The target is shikimate kinase from Celeribacter baekdonensis.

Target sequence: MAKGLKKTVALVGMMGAGKTAVGKAMAARLSVPFLDSDAEIEKAAAMSVAEIFSRDGEAFFRQREAEVIARLLETQQAVLSTGGGAFLAEINRNIIAQNGVAVWLKADLNILWNRVRHKATRPLLRTENPYETLKSLVKAREPFYAKAGIIVDAEPNLSIEAMADKVIDALARHGGILKEDQ

Starting binder sequence: DEFEADYRIARRNFPGDPDFLKRIIRLYIIERFRRAGKKDGDDADKKVDEFMANLSPRNFFFLALYALDRLLDE

Predicted structure:
Amino acid sequence: MAKGLKKTVALVGMMGAGKTAVGKAMAARLSVPFLDSDAEIEKAAAMSVAEIFSRDGEAFFRQREAEVIARLLETQQAVLSTGGGAFLAEINRNIIAQNGVAVWLKADLNILWNRVRHKATRPLLRTENPYETLKSLVKAREPFYAKAGIIVDAEPNLSIEAMADKVIDALARHGGILKEDQ
Amino acid sequence: DEFEADYRIARRNFPGDPDFLKRIIRLYIIERFRRAGKKDGDDADKKVDEFMANLSPRNFFFLALYALDRLLDE
């Protein structure tokens, strides 16, 4: 089996798609780092994302996000989990396309709903119609995620490990992403 | 603007009640403290009040949607 990456794989997709869990499982299988773009932004800024928003606003946060993603793709070969809004920015899509590959972890609305409605904090239960809220977000965001170079569909009852294997198989079929064994 | 769709969704689907959006941001800050091993819940309420004082309405909606994204992105 191939080990290592020739270029960074950026996971994009909706909340509830499993970017962190699947990304960690992929990174372990490939023996590469797992990175979270928001964590890397906070590290570089020495402050939380909430503090960045409060002090400098959303536009500045997105500028820092693009700078951090560009640096990570130039200096690392990793599995990178992105925040749900990162791939909406054209500059981030271009950076990832030039120096890595974006993989959309695509889940049908019902899969996403089943994942998010059972969260312990249940923040969606604070809206009047949480299902319609999620549906609206999916509809608005999917055209941007669809610009990913690779799309991998989630299946009902697919384990995190099986989904990670499915993504790695898609990377292998695409070519130019996985390192071969020495 | 690539983020105008997110902003319009936040305006349309979140209540216009600032206390609701403040609660979402509060939950996010508390969850960040918990994951960092910090146990000071009183500090979270003060931080939310400070954020509210410093945010424009547009940035407030964006932060609320960002916080929702992070709370559910697991």

All structures and binding effects described here are computed predictions, and none is an experimental measurement.

Q: The first design mutates the binder from E to P at position 2. This loop glutamate touches the target's L88 and A89 and hydrogen-bonds to the backbone of E90, close to its negative charge. Does the mutation improve the predicted fit?

A: Yes, predicted binding improves. P2 rests against the target's L88 and F144, probably replacing charge repulsion with a hydrophobic contact. This design becomes the parent sequence, the best so far and the basis for further mutations.

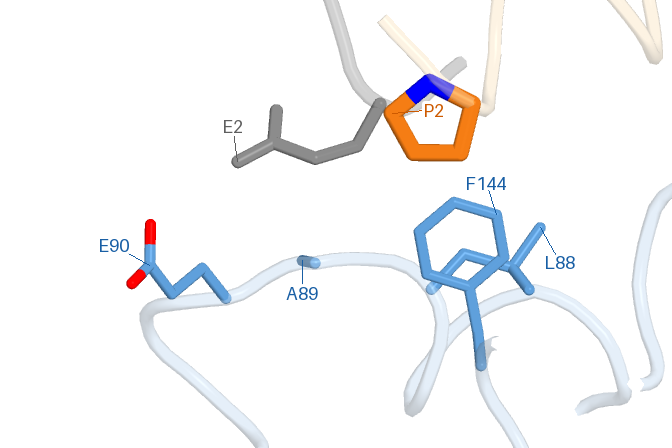
E to P at position 2 near L88, E90 and F144, with the old side chain gray, the new one orange and target residues blue. Each close-up shows one of several predicted models, with close polar atoms joined by dashes; the description keeps to bonds found in a majority of the models.

Q: In helix 4, the binder's L65 lies against the target's L137. After L to A at position 65, is the design predicted to bind worse than the parent sequence?

A: Yes, it is predicted to bind worse. A65 makes no lasting contact with the target, so a methyl group seems too short to cover this hydrophobic spot. L65 stays.

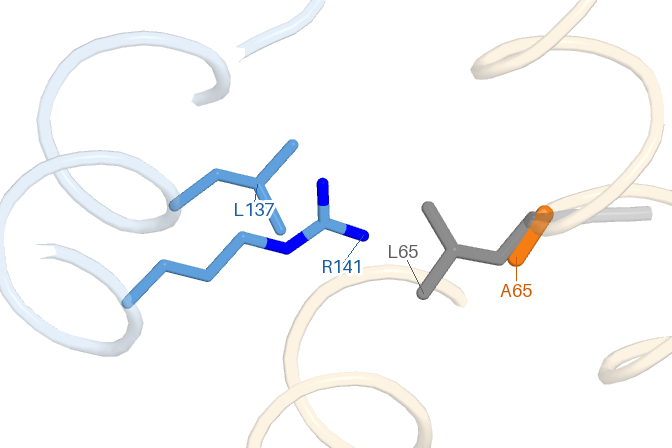
L to A at position 65, with the target's L137 and R141.

Q: This design combines F to Y at position 3 (helix 1) and Y to H at position 66 (helix 4). F3 touches the target's R62, G85, L88 and A89, while Y66 hydrogen-bonds to its D38 and contacts V49, F53 and F61. Which is predicted to bind more strongly, variant or parent?

A: The variant appears stronger in the model, and both mutations carry forward. Y3 adds a hydrogen bond to the target's G85 backbone. The smaller H66 still reaches D38 and F61, while the binder's Y28 and I29 now meet the target's V49 and A50. This comparison alone cannot apportion the credit.

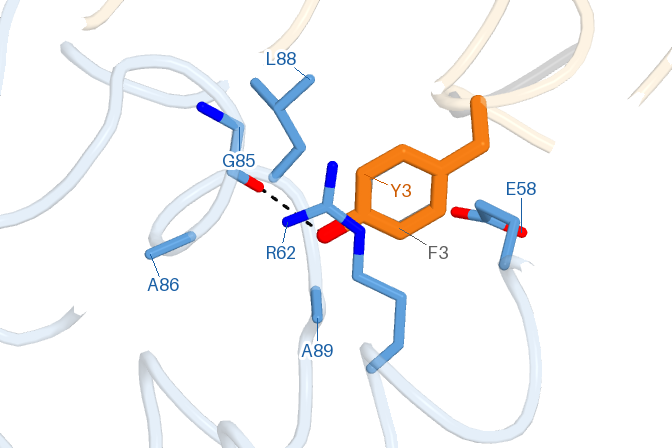
F to Y at position 3, with the target's R62, G85, L88 and A89.

Q: Y to F at position 3 removes the hydroxyl that bonds to the target's G85 backbone. Would this design be expected to lose grip?

A: No, its predicted grip stays about the same, and Y3 is retained. F3 keeps the ring contacts, so the hydroxyl seems dispensable. The previous gain therefore probably comes mainly from H66.

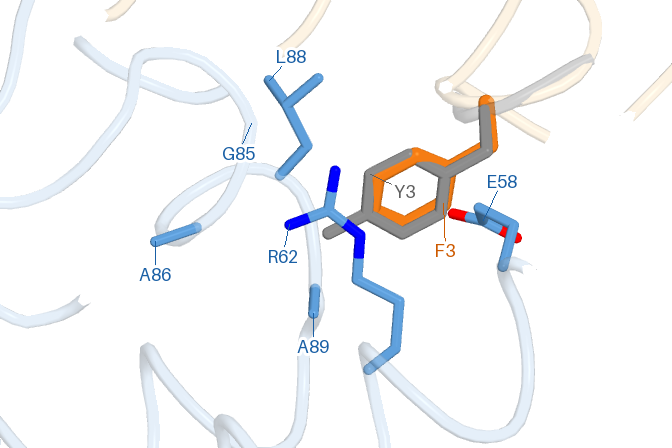
Y to F at position 3, with the target's R62, G85, L88 and A89.

Q: Two binder loop residues change, F to L at position 14 and L to E at position 55. F14 touches the target's T127, and L55 its F53 and S54. In which direction does predicted binding move?

A: Downward: predicted binding deteriorates, and neither mutation is kept. L14 only grazes T127, and E55 retains S54 but loses F53. Either loss of nonpolar contact could be responsible.

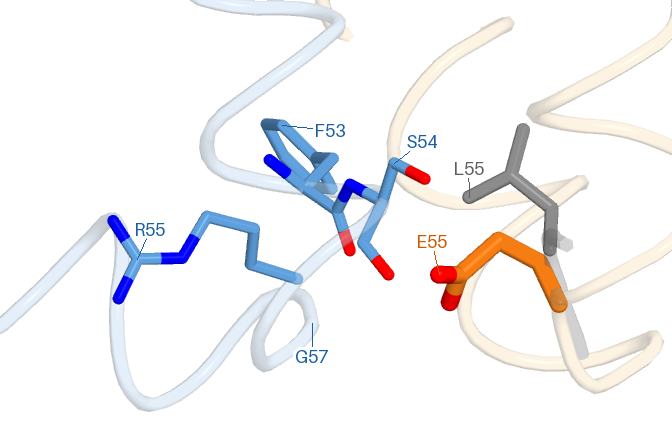
L to E at position 55, with the target's F53 and S54.

Q: The next design pairs F to M at position 14 with D to E at position 69. F14 rests on the target's T127, and D69 in helix 4 forms a salt bridge with its R141. Is predicted binding impaired?

A: Yes, the model finds it impaired, so the parent stands. E69 keeps the salt bridge and touches the target's M15, but M14 hardly reaches T127. Both replacements of F14 weaken that contact, suggesting that the ring matters, though neither is tested alone.

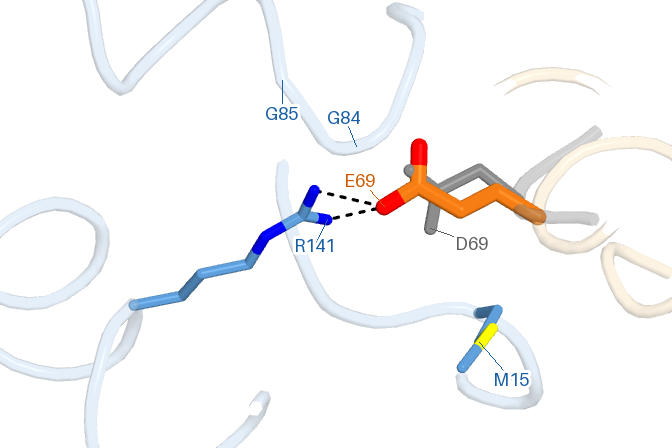
D to E at position 69, with the target's M15 and R141.

Q: Consider F to Y at position 20 (helix 2) with F to M at position 62 (helix 4). F20 contacts the target's R126 and T127, and F62 its F53 and E58. Does modelled complementarity improve?

A: Yes, predicted binding improves, making this the parent sequence. Y20 hydrogen-bonds to the backbone of the target's L124 and R126, while M62 keeps only the E58 contact. A hydroxyl plausibly suits the exposed backbone of this target loop, but M62 may contribute too.

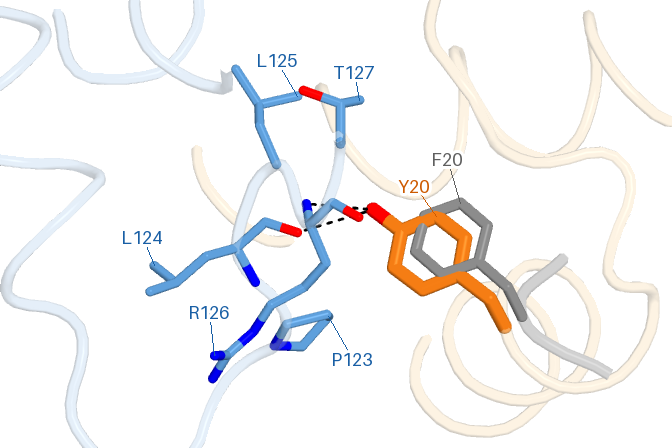
F to Y at position 20, beside the target's loop from P123 to T127.

Q: The binder's L55 touches the target's F53 and S54. Is the design with L to M at position 55 a worse predicted binder than the parent?

A: No, it is predicted to bind about the same. M55 touches only S54, so this position's contact with F53 appears optional. L55 remains.

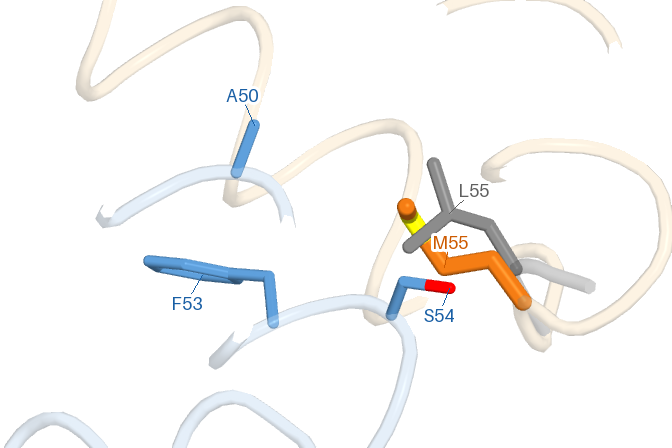
L to M at position 55, with the target's F53 and S54.

Q: Helix 4 receives L to Y at position 68 and D to S at position 73. L68 touches the target's M15 and L124, while D73 forms a salt bridge with its K19 and hydrogen bonds with T20 and S81. How does predicted binding rank against the parent's?

A: The variant is predicted to be stronger and becomes the parent sequence. Y68 spans the target's M15, T127 and T133, whereas S73 merely brushes M15 and G16. The larger ring may fill space better, or D73's polar contacts may not repay the cost of shedding water. The two effects are not separated.

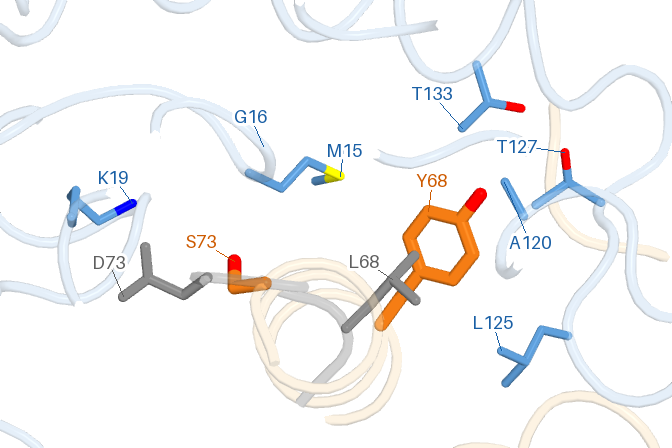
L to Y at position 68 and D to S at position 73, with the target's M15, K19, T127 and T133.

Q: This design has F to Y at position 51 (helix 3) and N to D at position 59 (helix 4). F51 lies against the target's A50, E51 and S54, while N59 touches its G57 and hydrogen-bonds to the E58 backbone. Would the modelled grip loosen?

A: No, the modelled grip is about the same, and neither mutation is adopted. Both residues keep their contacts. The added hydroxyl gains no target partner, and D59's charge near E58 brings no evident penalty.

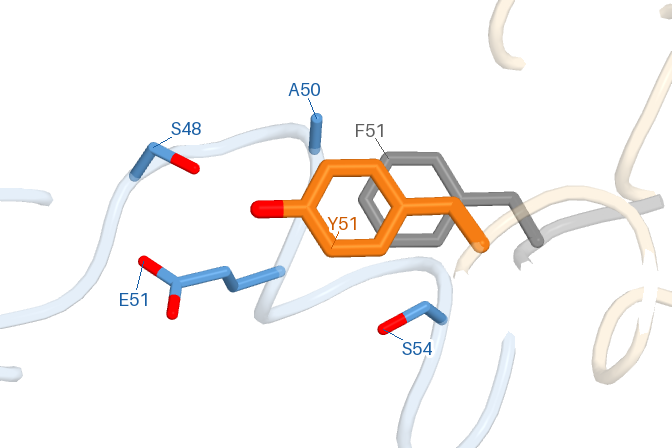
F to Y at position 51, with the target's A50, E51 and S54.

Q: Now N to V at position 13 (helix 1) accompanies N to D at position 59. N13 touches the target's T133 and shares a backbone hydrogen bond with its E128, while N59 meets G57 and E58. Which way does predicted binding shift?

A: There is no clear predicted shift, so the parent stays. V13 keeps T133 but loses the backbone bond. The binder's R12 gains a hydrogen bond to the target's S136, which may compensate.

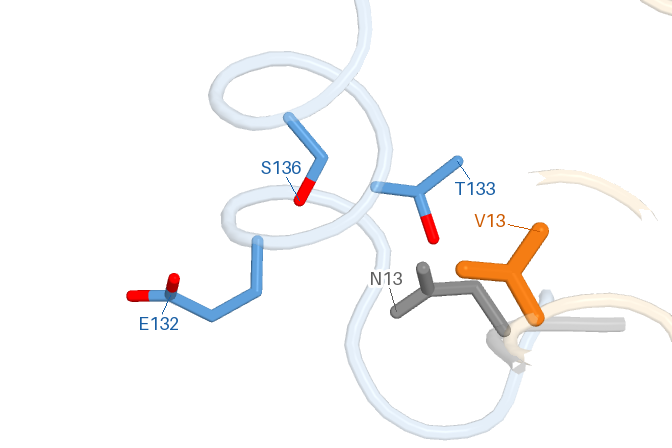
N to V at position 13, with the target's E132, T133 and S136.

Q: L63 in helix 4 sits against the target's A50 and F53. Does L to Y at position 63 impair predicted binding?

A: Yes, predicted binding is impaired, and L63 is kept. Y63 retains both contacts and adds the target's V49, which the binder's Y28 no longer touches. The bulkier, more polar side chain may crowd this hydrophobic patch.

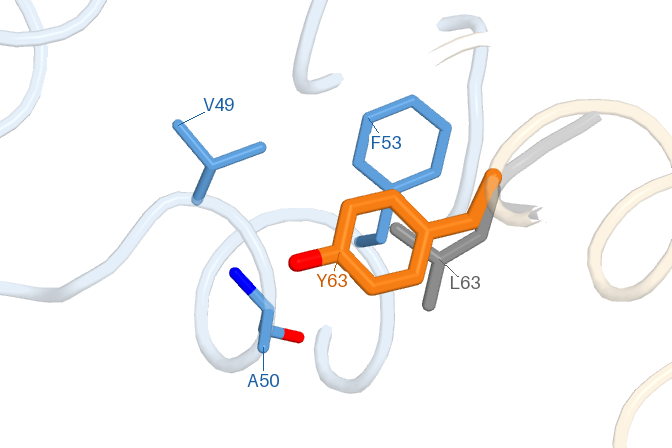
L to Y at position 63, with the target's V49, A50 and F53.

Q: Take L to M at position 55 together with N to D at position 59. In the current parent, L55 touches the target's S54, and N59 its G57 and E58. Does the predicted fit improve?

A: No, predicted binding is essentially unchanged, as is the parent. M55 adds the target's F53 and D59 keeps its contacts, again suggesting that these positions tolerate conservative changes.

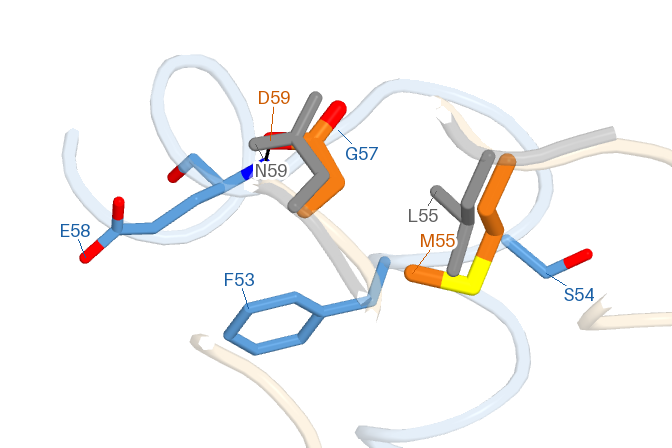
L to M at position 55 and N to D at position 59, with the target's F53, S54, G57 and E58.

Q: Helix 2 takes R to E at position 23 and I to V at position 24. R23 touches the target's L124 and hydrogen-bonds to its backbone, while I24 contacts L125. Is this a worse predicted binder than the parent?

A: Yes, it is predicted to bind worse and is set aside. E23 touches the target's P123 and V24 its L124, while the binder's Y20 loses its packing against L125. Glutamate cannot replace arginine as a hydrogen-bond donor and valine has less reach, so either could loosen this loop contact.

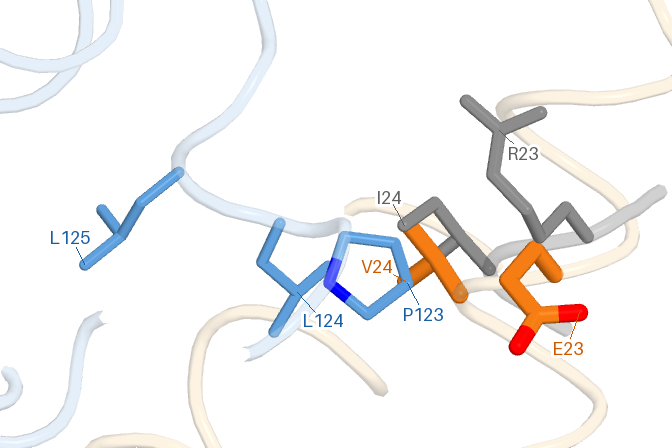
R to E at position 23 and I to V at position 24, with the target's P123, L124 and L125.

Q: Here N to D at position 59 stands alone, replacing the residue that touches the target's G57 and bonds to its E58 backbone. Which is predicted to bind more strongly, variant or parent?

A: Neither; they look equivalent in the model, and N59 stays. D59 preserves both interactions, and water may screen its charge from E58.

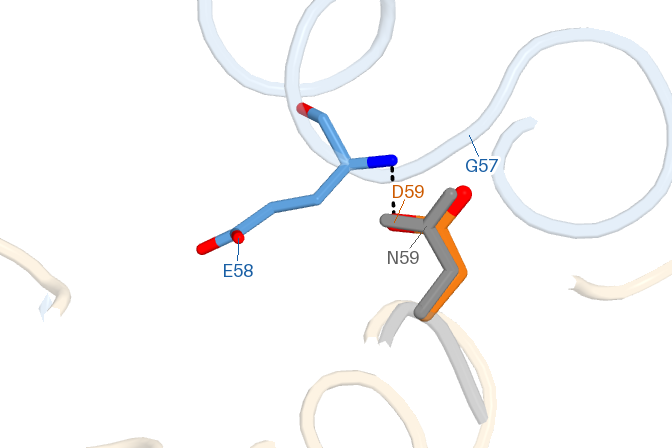
N to D at position 59, with the target's G57 and E58.

Q: This design combines R to K at position 32 (helix 2) and F to Y at position 51. R32 forms a salt bridge with the target's E42, and F51 covers its A50, E51 and S54. Would it be expected to lose grip?

A: No, the expected grip stays about the same, and the parent is retained. K32 keeps the salt bridge and Y51 the ring contacts, so a positive charge and an aromatic ring seem sufficient here.

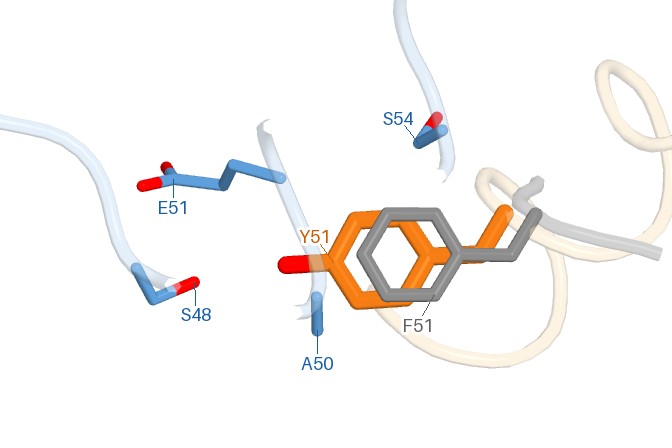
F to Y at position 51, with the target's A50, E51 and S54.

The best design carries P2, Y3, Y20, M62, H66, Y68 and S73. It is predicted to bind far better than the starting sequence, with a confidently modelled interface.

Final binder sequence: DPYEADYRIARRNFPGDPDYLKRIIRLYIIERFRRAGKKDGDDADKKVDEFMANLSPRNFFMLALHAYDRLLSE

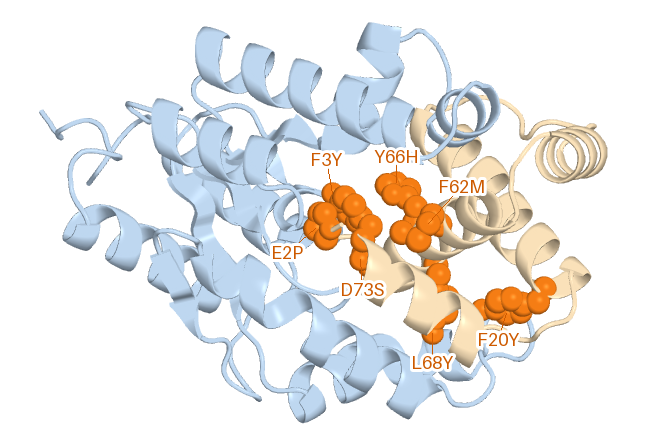
The final complex, with the target pale blue, the binder pale orange and side chains that differ from the start as orange spheres.

The predictions favor well-sized nonpolar side chains on the binder: proline at position 2 against the target's L88 and F144, an aromatic ring at 3 near G85, leucine at 63 against A50 and F53, and leucine at 65 against L137. Histidine is preferred to tyrosine at 66, beside the target's D38 and F61. Around the target's loop from L124 to T127, the favored designs carry F14, Y20, R23, I24 and Y68, though the evidence for each comes from paired mutations.

The final model also pairs the binder's D6 and D69 with the target's R141, R32 with E42, and R70 with D36 and D38, although no design tests removing these charges. Conservative mutations at binder positions 32, 51, 55 and 59 make little predicted difference. The predictions argue against glutamate at 2, alanine at 65 and tyrosine at 63 and, more tentatively, against losing the ring at 14, adding a negative charge at 23 or 55, or shortening the side chain at 24.